Student: The target is a DUF190 domain-containing protein from Acidimicrobiales: MDEIATKVSIFFSEDDRLHHHSLHEAVLNRAKDYGVTGATVWRGIEGFGRSGHVRTSRFPDANTGLPLVVELIDSPERMEDFLMTIGDLAHGFLVTKEEVRVTRIQIPAS

The starting nanobody, numbered sequentially along its chain, is: QVQLQESGGGLVQAGGSLRLSCAASGRTSSVKGMGWFRQAPGKEREFVATINFKGGSTYYTDSVKGRFTISRDNAKNTVYLQMNSLKPDDTAVYYCAAALLAGPKPTGIIHYDYWGQGTQVTVSS

The two are predicted to dock like this:
Amino acid sequence: MDEIATKVSIFFSEDDRLHHHSLHEAVLNRAKDYGVTGATVWRGIEGFGRSGHVRTSRFPDANTGLPLVVELIDSPERMEDFLMTIGDLAHGFLVTKEEVRVTRIQIPAS
Amino acid sequence: QVQLQESGGGLVQAGGSLRLSCAASGRTSSVKGMGWFRQAPGKEREFVATINFKGGSTYYTDSVKGRFTISRDNAKNTVYLQMNSLKPDDTAVYYCAAALLAGPKPTGIIHYDYWGQGTQVTVSS
Repeated sequence: MDEIATKVSIFFSEDDRLHHHSLHEAVLNRAKDYGVTGATVWRGIEGFGRSGHVRTSRFPDANTGLPLVVELIDSPERMEDFLMTIGDLAHGFLVTKEEVRVTRIQIPAS
Repeated sequence: QVQLQESGGGLVQAGGSLRLSCAASGRTSSVKGMGWFRQAPGKEREFVATINFKGGSTYYTDSVKGRFTISRDNAKNTVYLQMNSLKPDDTAVYYCAAALLAGPKPTGIIHYDYWGQGTQVTVSS
């Protein structure tokens, strides 16, 4: 059985921080505390975003973090509610929203 | 690895009462909440009620509020749905569901990891 969910991707880098904490960790922790159905942080091997700087693992630099994507999945209502709670962390960052069909694969009893 | 078995369904006249049971077995210590959904012919499965195992808080869809009560027994492996003042619109297959992760408003199918096979409730006029 399928249902419609919202998948959100928030684009950060390893260098994006709130004080002593990375923004992606802060979002992940809030997602866990809220009970978001699914949350994953992806590390990119190369990319650019808000700053325009190309970030790449091909030429390591101690001062340059790699691109990250925080991916969140939940029902549309819960995702909307959750996103409102992280405006302080995600303000100004690129966020994409997708409507997706989700299911849980289950083995029938017989 | 949680198995759920519903029971207590049947035929009842409008205005009557029925109590559904859901027995959980397997790795039940990992379950953080349980709820009930229902599906009428030709309609999508819809949320009915849920109980959070931490603190025992409950939540109900508007159409059953005040008529249905979800509860958990002493054994902690069985959840009940007491259905009073039944209406023909309550006719459906009722499914028990179990969640491994607690969260607010767990009204979506995706919020539940394990499901029972369902029990038929028919309310005649």

Tutor: All structures and binding effects here are model predictions, so experiments might show something different.

Student: In the first round, do P104M and G108H, in the binder's CDR3, weaken or strengthen predicted binding?

Tutor: They weaken it greatly. P104 rests against the target's Y34 and hydrogen-bonds through its backbone to R78, while G108 grazes target E3. The variant has no reliable placement. Losing proline's rigidity or adding a ring at 108 could each disturb the loop.

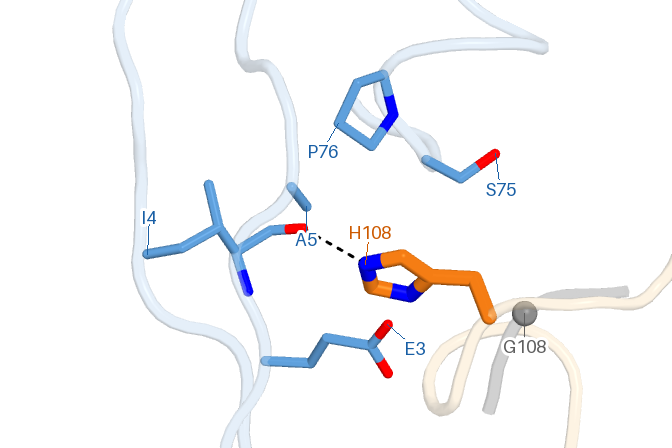
G108H near target E3, I4 and S75, with old side chains gray, new ones orange and target residues blue. Throughout, dashed lines are the polar contacts of just the one model drawn; only those that persist from model to model count as bonds in the text.

Student: Is predicted binding lost with G103W and Y112I, also in CDR3?

Tutor: Yes, it declines sharply, leaving no dependable pose. G103 skims target Y34 and R78, where tryptophan may not fit. Y112 bonds to target R104 through its backbone, which isoleucine could in principle also do.

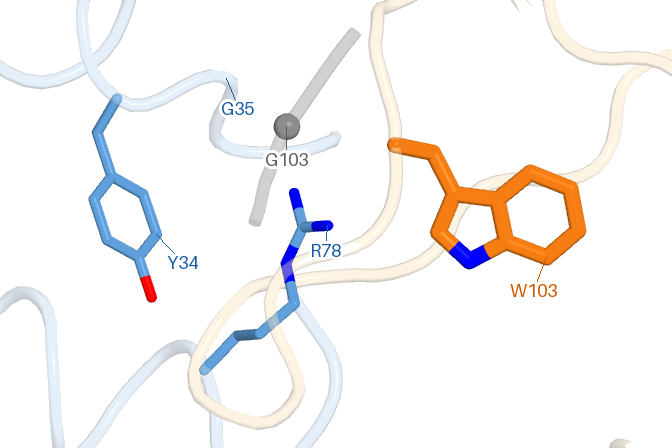
G103W overlaid on the earlier pose, near target Y34, G35 and R78.

Student: What happens to predicted binding if we go with G103S and D113Y?

Tutor: It gets weaker, and the pose becomes uncertain. Tyrosine cannot reproduce the salt bridge from CDR3's D113 to target R104. Alternatively, the loop may need glycine's flexibility at 103.

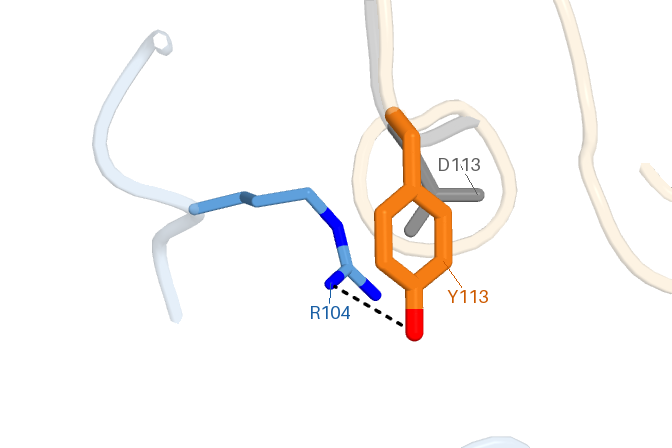
D113Y beside target R104.

Student: Does the A102P, H111G variant represent a predicted improvement?

Tutor: No, a large regression, with no convincing pose. In CDR3, H111 hydrogen-bonds to target D74 and R78 and leans on R78, and glycine removes that side chain. A102 only brushes target Y34 and G35, but proline could distort the backbone.

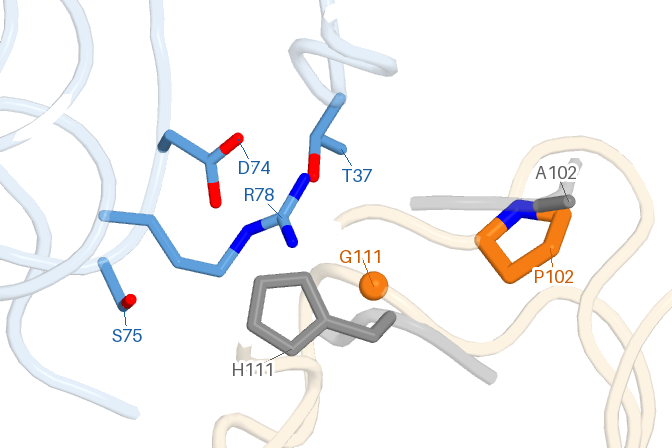
H111G and A102P, with target T37, D74, S75 and R78.

Student: Say whether P106R and I109L, in CDR3, raise predicted binding.

Tutor: They do, and this becomes the reference. L109 keeps the backbone hydrogen bond to target E3 and packs against E3 instead of M1. R106, like the proline, hardly reaches target R78. Meanwhile, binder L101 leaves target G35, Y112 loses its bond to target R104, and framework Q117 leaves target A109. The contacts don't readily explain the gain.

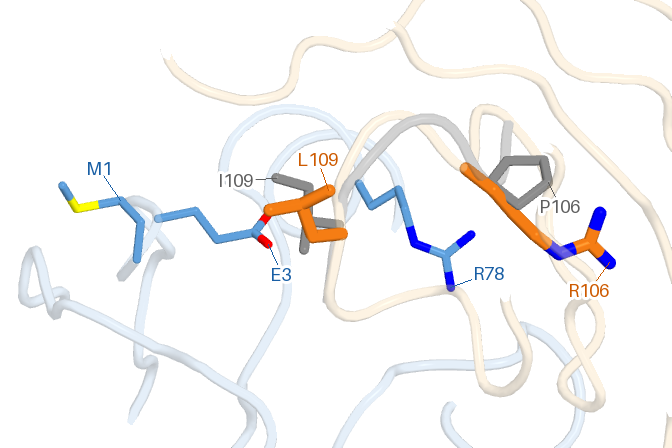
I109L and P106R, with target M1, E3 and R78.

Student: Do Y59F, in CDR2, and G108Y weaken or strengthen predicted binding?

Tutor: They weaken it greatly, and no pose is trustworthy. Y59 has only marginal contact with target E77, so its hydroxyl seems a small loss. Another ring at 108, beside target E3, is the likelier cause.

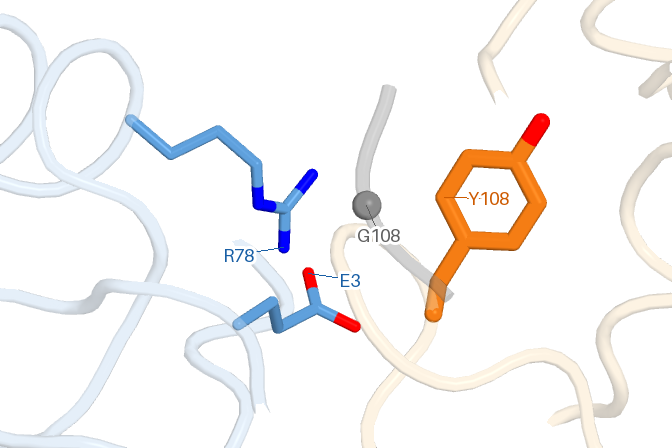
G108Y overlaid on the earlier pose, near target E3 and R78.

Student: Is predicted binding lost with Y59V and D113N?

Tutor: No, it's about preserved, and the reference stays. V59 has no lasting target contact. In this reference, D113 only grazes target R104, as does N113, which may explain why the charge is dispensable here.

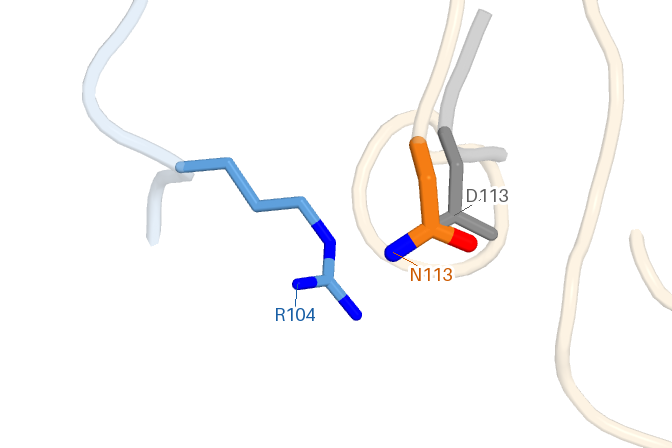
D113N beside target R104.

Student: What happens to predicted binding with L109R and I110Q?

Tutor: It gets much weaker, with no reliable placement. L109 lies against target E3, while neighboring I110 packs on target V102 and makes backbone hydrogen bonds to E3 and R104. Polar replacements may lose the packing that holds this backbone in position.

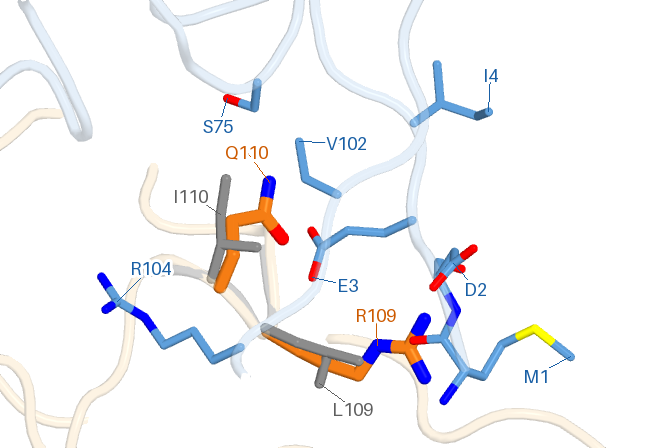
I110Q and L109R overlaid on the earlier pose, near target E3, V102 and R104.

Student: Does the K105V, I110S variant represent a predicted improvement?

Tutor: No, a large regression, without a credible pose. CDR3's K105 forms salt bridges with target E77 and D81, which valine cannot do. Serine offers target V102 little nonpolar surface. Either loss could matter.

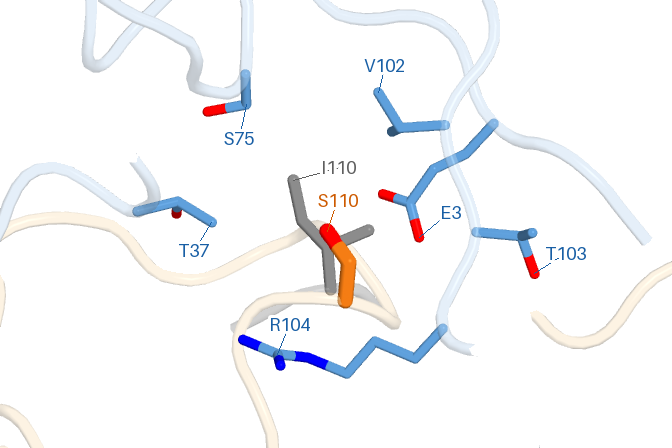
I110S overlaid on the earlier pose, near target E3, T37 and V102.

Student: Say whether L109F and H111F raise predicted binding.

Tutor: They don't; they lower it steeply, and the pose is unresolved. Phenylalanine lacks the ring nitrogens with which H111 can hydrogen-bond to target D74 and R78. The bulkier F109 might also sit poorly against target E3.

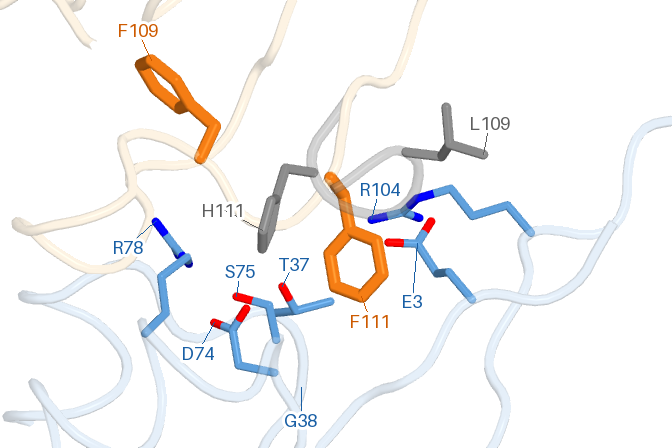
H111F and L109F overlaid on the earlier pose, near target E3, D74 and R78.

Student: Do P104R and G108F weaken or strengthen predicted binding?

Tutor: They weaken it greatly, leaving no dependable pose. Arginine replaces the proline resting on target Y34 and brings positive charge near target R78. Position 108 again carries a ring, so the two suspects can't be separated.

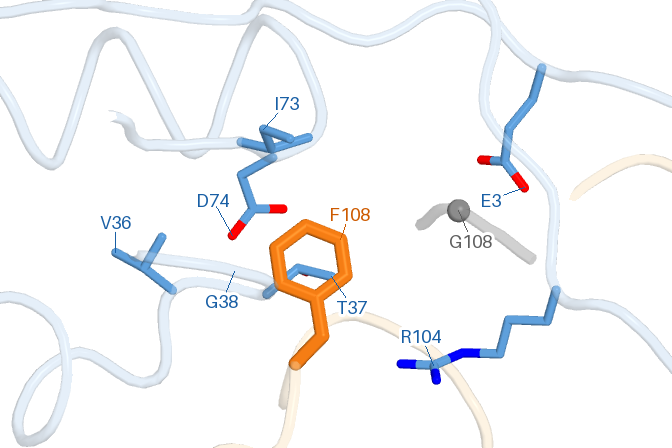
G108F overlaid on the earlier pose, with target E3, T37, D74 and R104.

Student: Is predicted binding lost with Y59L and I110L?

Tutor: No, it's roughly preserved, so the reference stands. L59 makes no persistent target contact. L110 retains the backbone bonds and V102 packing, and also reaches target E3, T37 and D74. Another hydrophobic residue seems acceptable here, though the added contacts bring no clear gain.

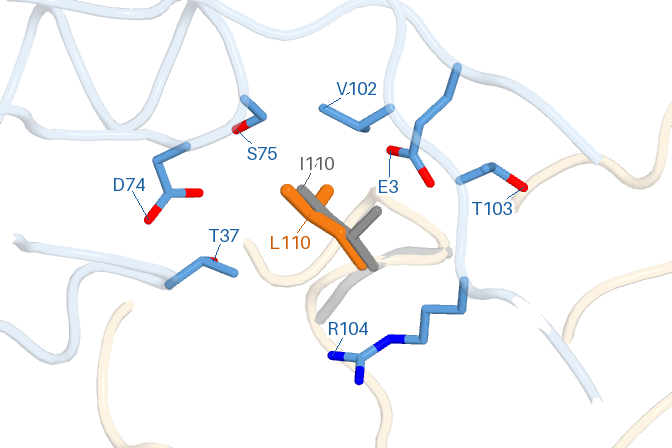
I110L among target E3, T37, D74 and V102.

Student: What happens to predicted binding if we go with I110F and D113N?

Tutor: It improves, giving a new reference. F110 keeps the backbone bonds to target E3 and R104, and its ring spreads beyond V102 to E3, T37, D74 and S75. N113 still just brushes target R104. Since D113N changed little alongside Y59V, fuller packing by phenylalanine is the likelier explanation, though it isn't tested alone.

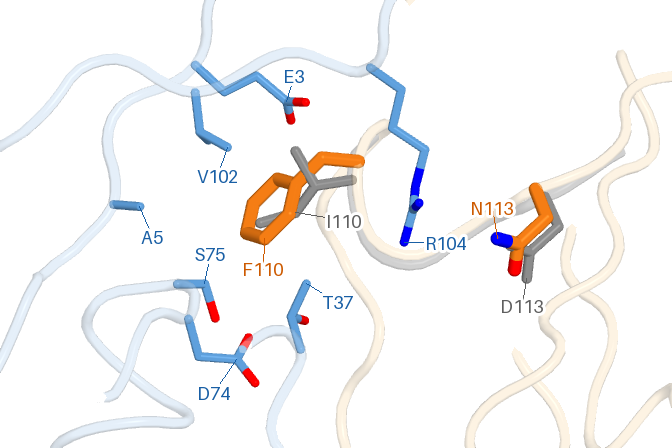
I110F and D113N, with target E3, T37, D74, S75, V102 and R104.

Student: Does the K105E, G108R variant represent a predicted improvement?

Tutor: No; binding is neither clearly better nor worse, and the reference stays. E105 gives up the salt bridges to target E77 and D81 and puts a like charge beside E77. However, R108 forms its own salt bridge with E77, packs on target S75 and hydrogen-bonds to the backbone of I4. F110 also reaches target A5. These effects may cancel, and evidently 108 can hold a long, flexible side chain.

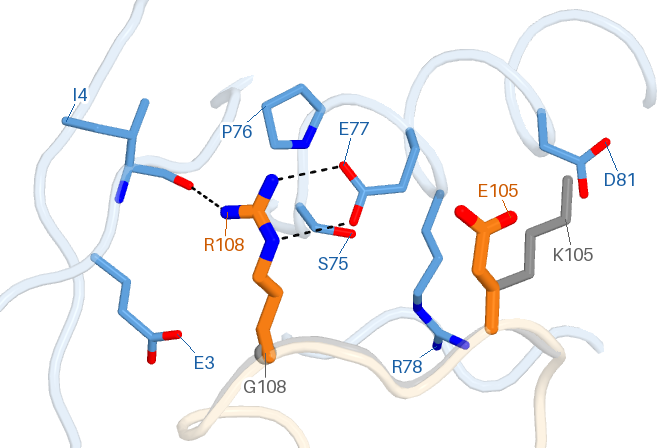
K105E and G108R, with target I4, S75, E77 and D81.

Student: Say whether L101Q and G108A, in CDR3, raise predicted binding.

Tutor: They do, and both enter the reference. L101 packs on target T37, whereas glutamine's amide can hydrogen-bond, and Q101 does so with the backbone of target V36. A108 lightly touches target E3 and S75, and F110 gains packing on target A5. The new bond may help, or alanine may steady the loop.

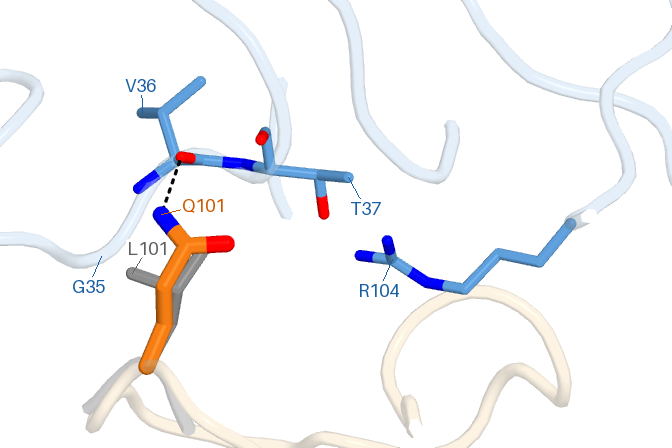
L101Q near target G35, V36 and T37.

Student: Do G103T and F110Q weaken or strengthen predicted binding?

Tutor: They weaken it greatly, and no placement is convincing. Glutamine removes the ring covering the target patch around A5, T37 and V102. Threonine also adds a branched side chain where G103 skims target Y34 and R78. Both resemble earlier unfavorable substitutions.

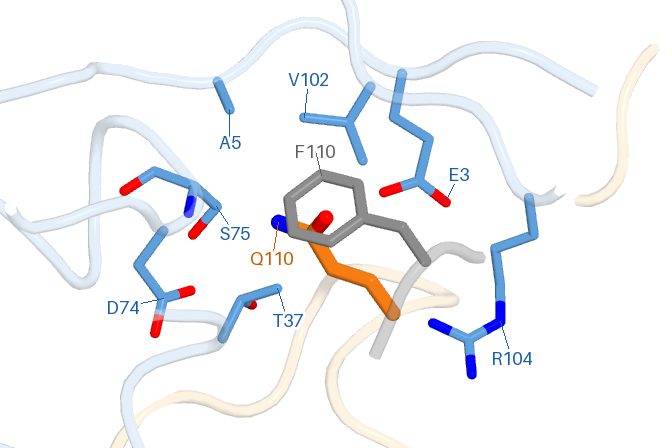
F110Q among target E3, A5, T37, D74 and V102.

Student: Is predicted binding lost with A108S and F110I?

Tutor: Yes, it declines sharply. S108 gains a hydrogen bond to target E3, and framework R45 picks up target M1. I110 keeps the backbone bonds and its packing on target D74 and V102, but no longer packs on E3, A5, T37 or S75. That shrinkage plausibly outweighs the additions, although serine may share the blame.

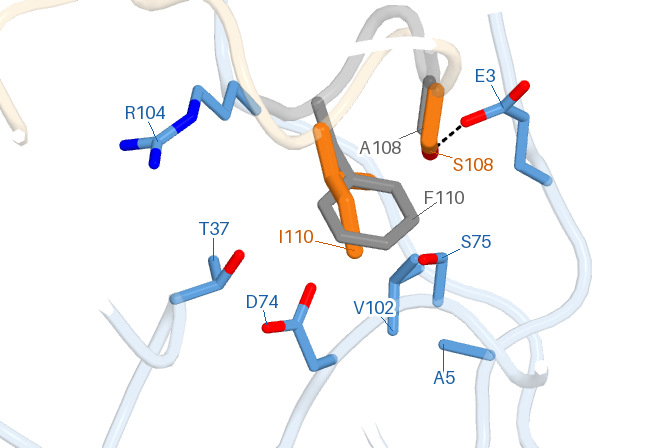
F110I and A108S, with target E3, A5, T37, D74, S75 and V102.

Student: Which design comes out best overall?

Tutor: The one carrying L101Q, P106R, G108A, I109L, I110F and D113N. It is predicted to bind far better than the start, with moderate confidence in the interface: QVQLQESGGGLVQAGGSLRLSCAASGRTSSVKGMGWFRQAPGKEREFVATINFKGGSTYYTDSVKGRFTISRDNAKNTVYLQMNSLKPDDTAVYYCAAALQAGPKRTALFHYNYWGQGTQVTVSS

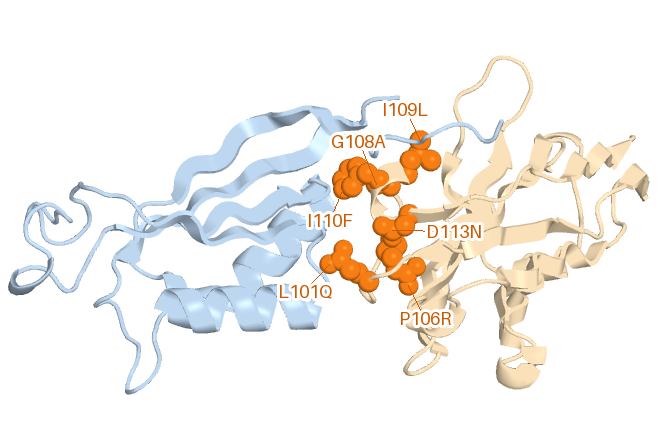
The final complex, with the target pale blue, the binder pale orange and side chains differing from the start as orange spheres.

Student: What does this target want from a binder?

Tutor: The predictions favor an interface carried by CDR3. At its center is a large hydrophobic residue at 110, preferably phenylalanine, covering target E3, A5, T37, D74, S75 and V102. Backbone hydrogen bonds run from 109 and 110 to target E3, and from 110 to target R104.

Around it, they favor leucine at 109, histidine at 111 bonding to target D74 and R78, proline at 104 against target Y34, and glutamine at 101 reaching the backbone of target V36. A positive charge should face target E77, as K105 does while also pairing with D81. Alanine suits 108, while 59 appears tolerant.

They disfavor polar residues at 110, rings at 108, and replacing G103, P104 or H111. Because every substitution comes paired with another, each of these preferences remains an inference.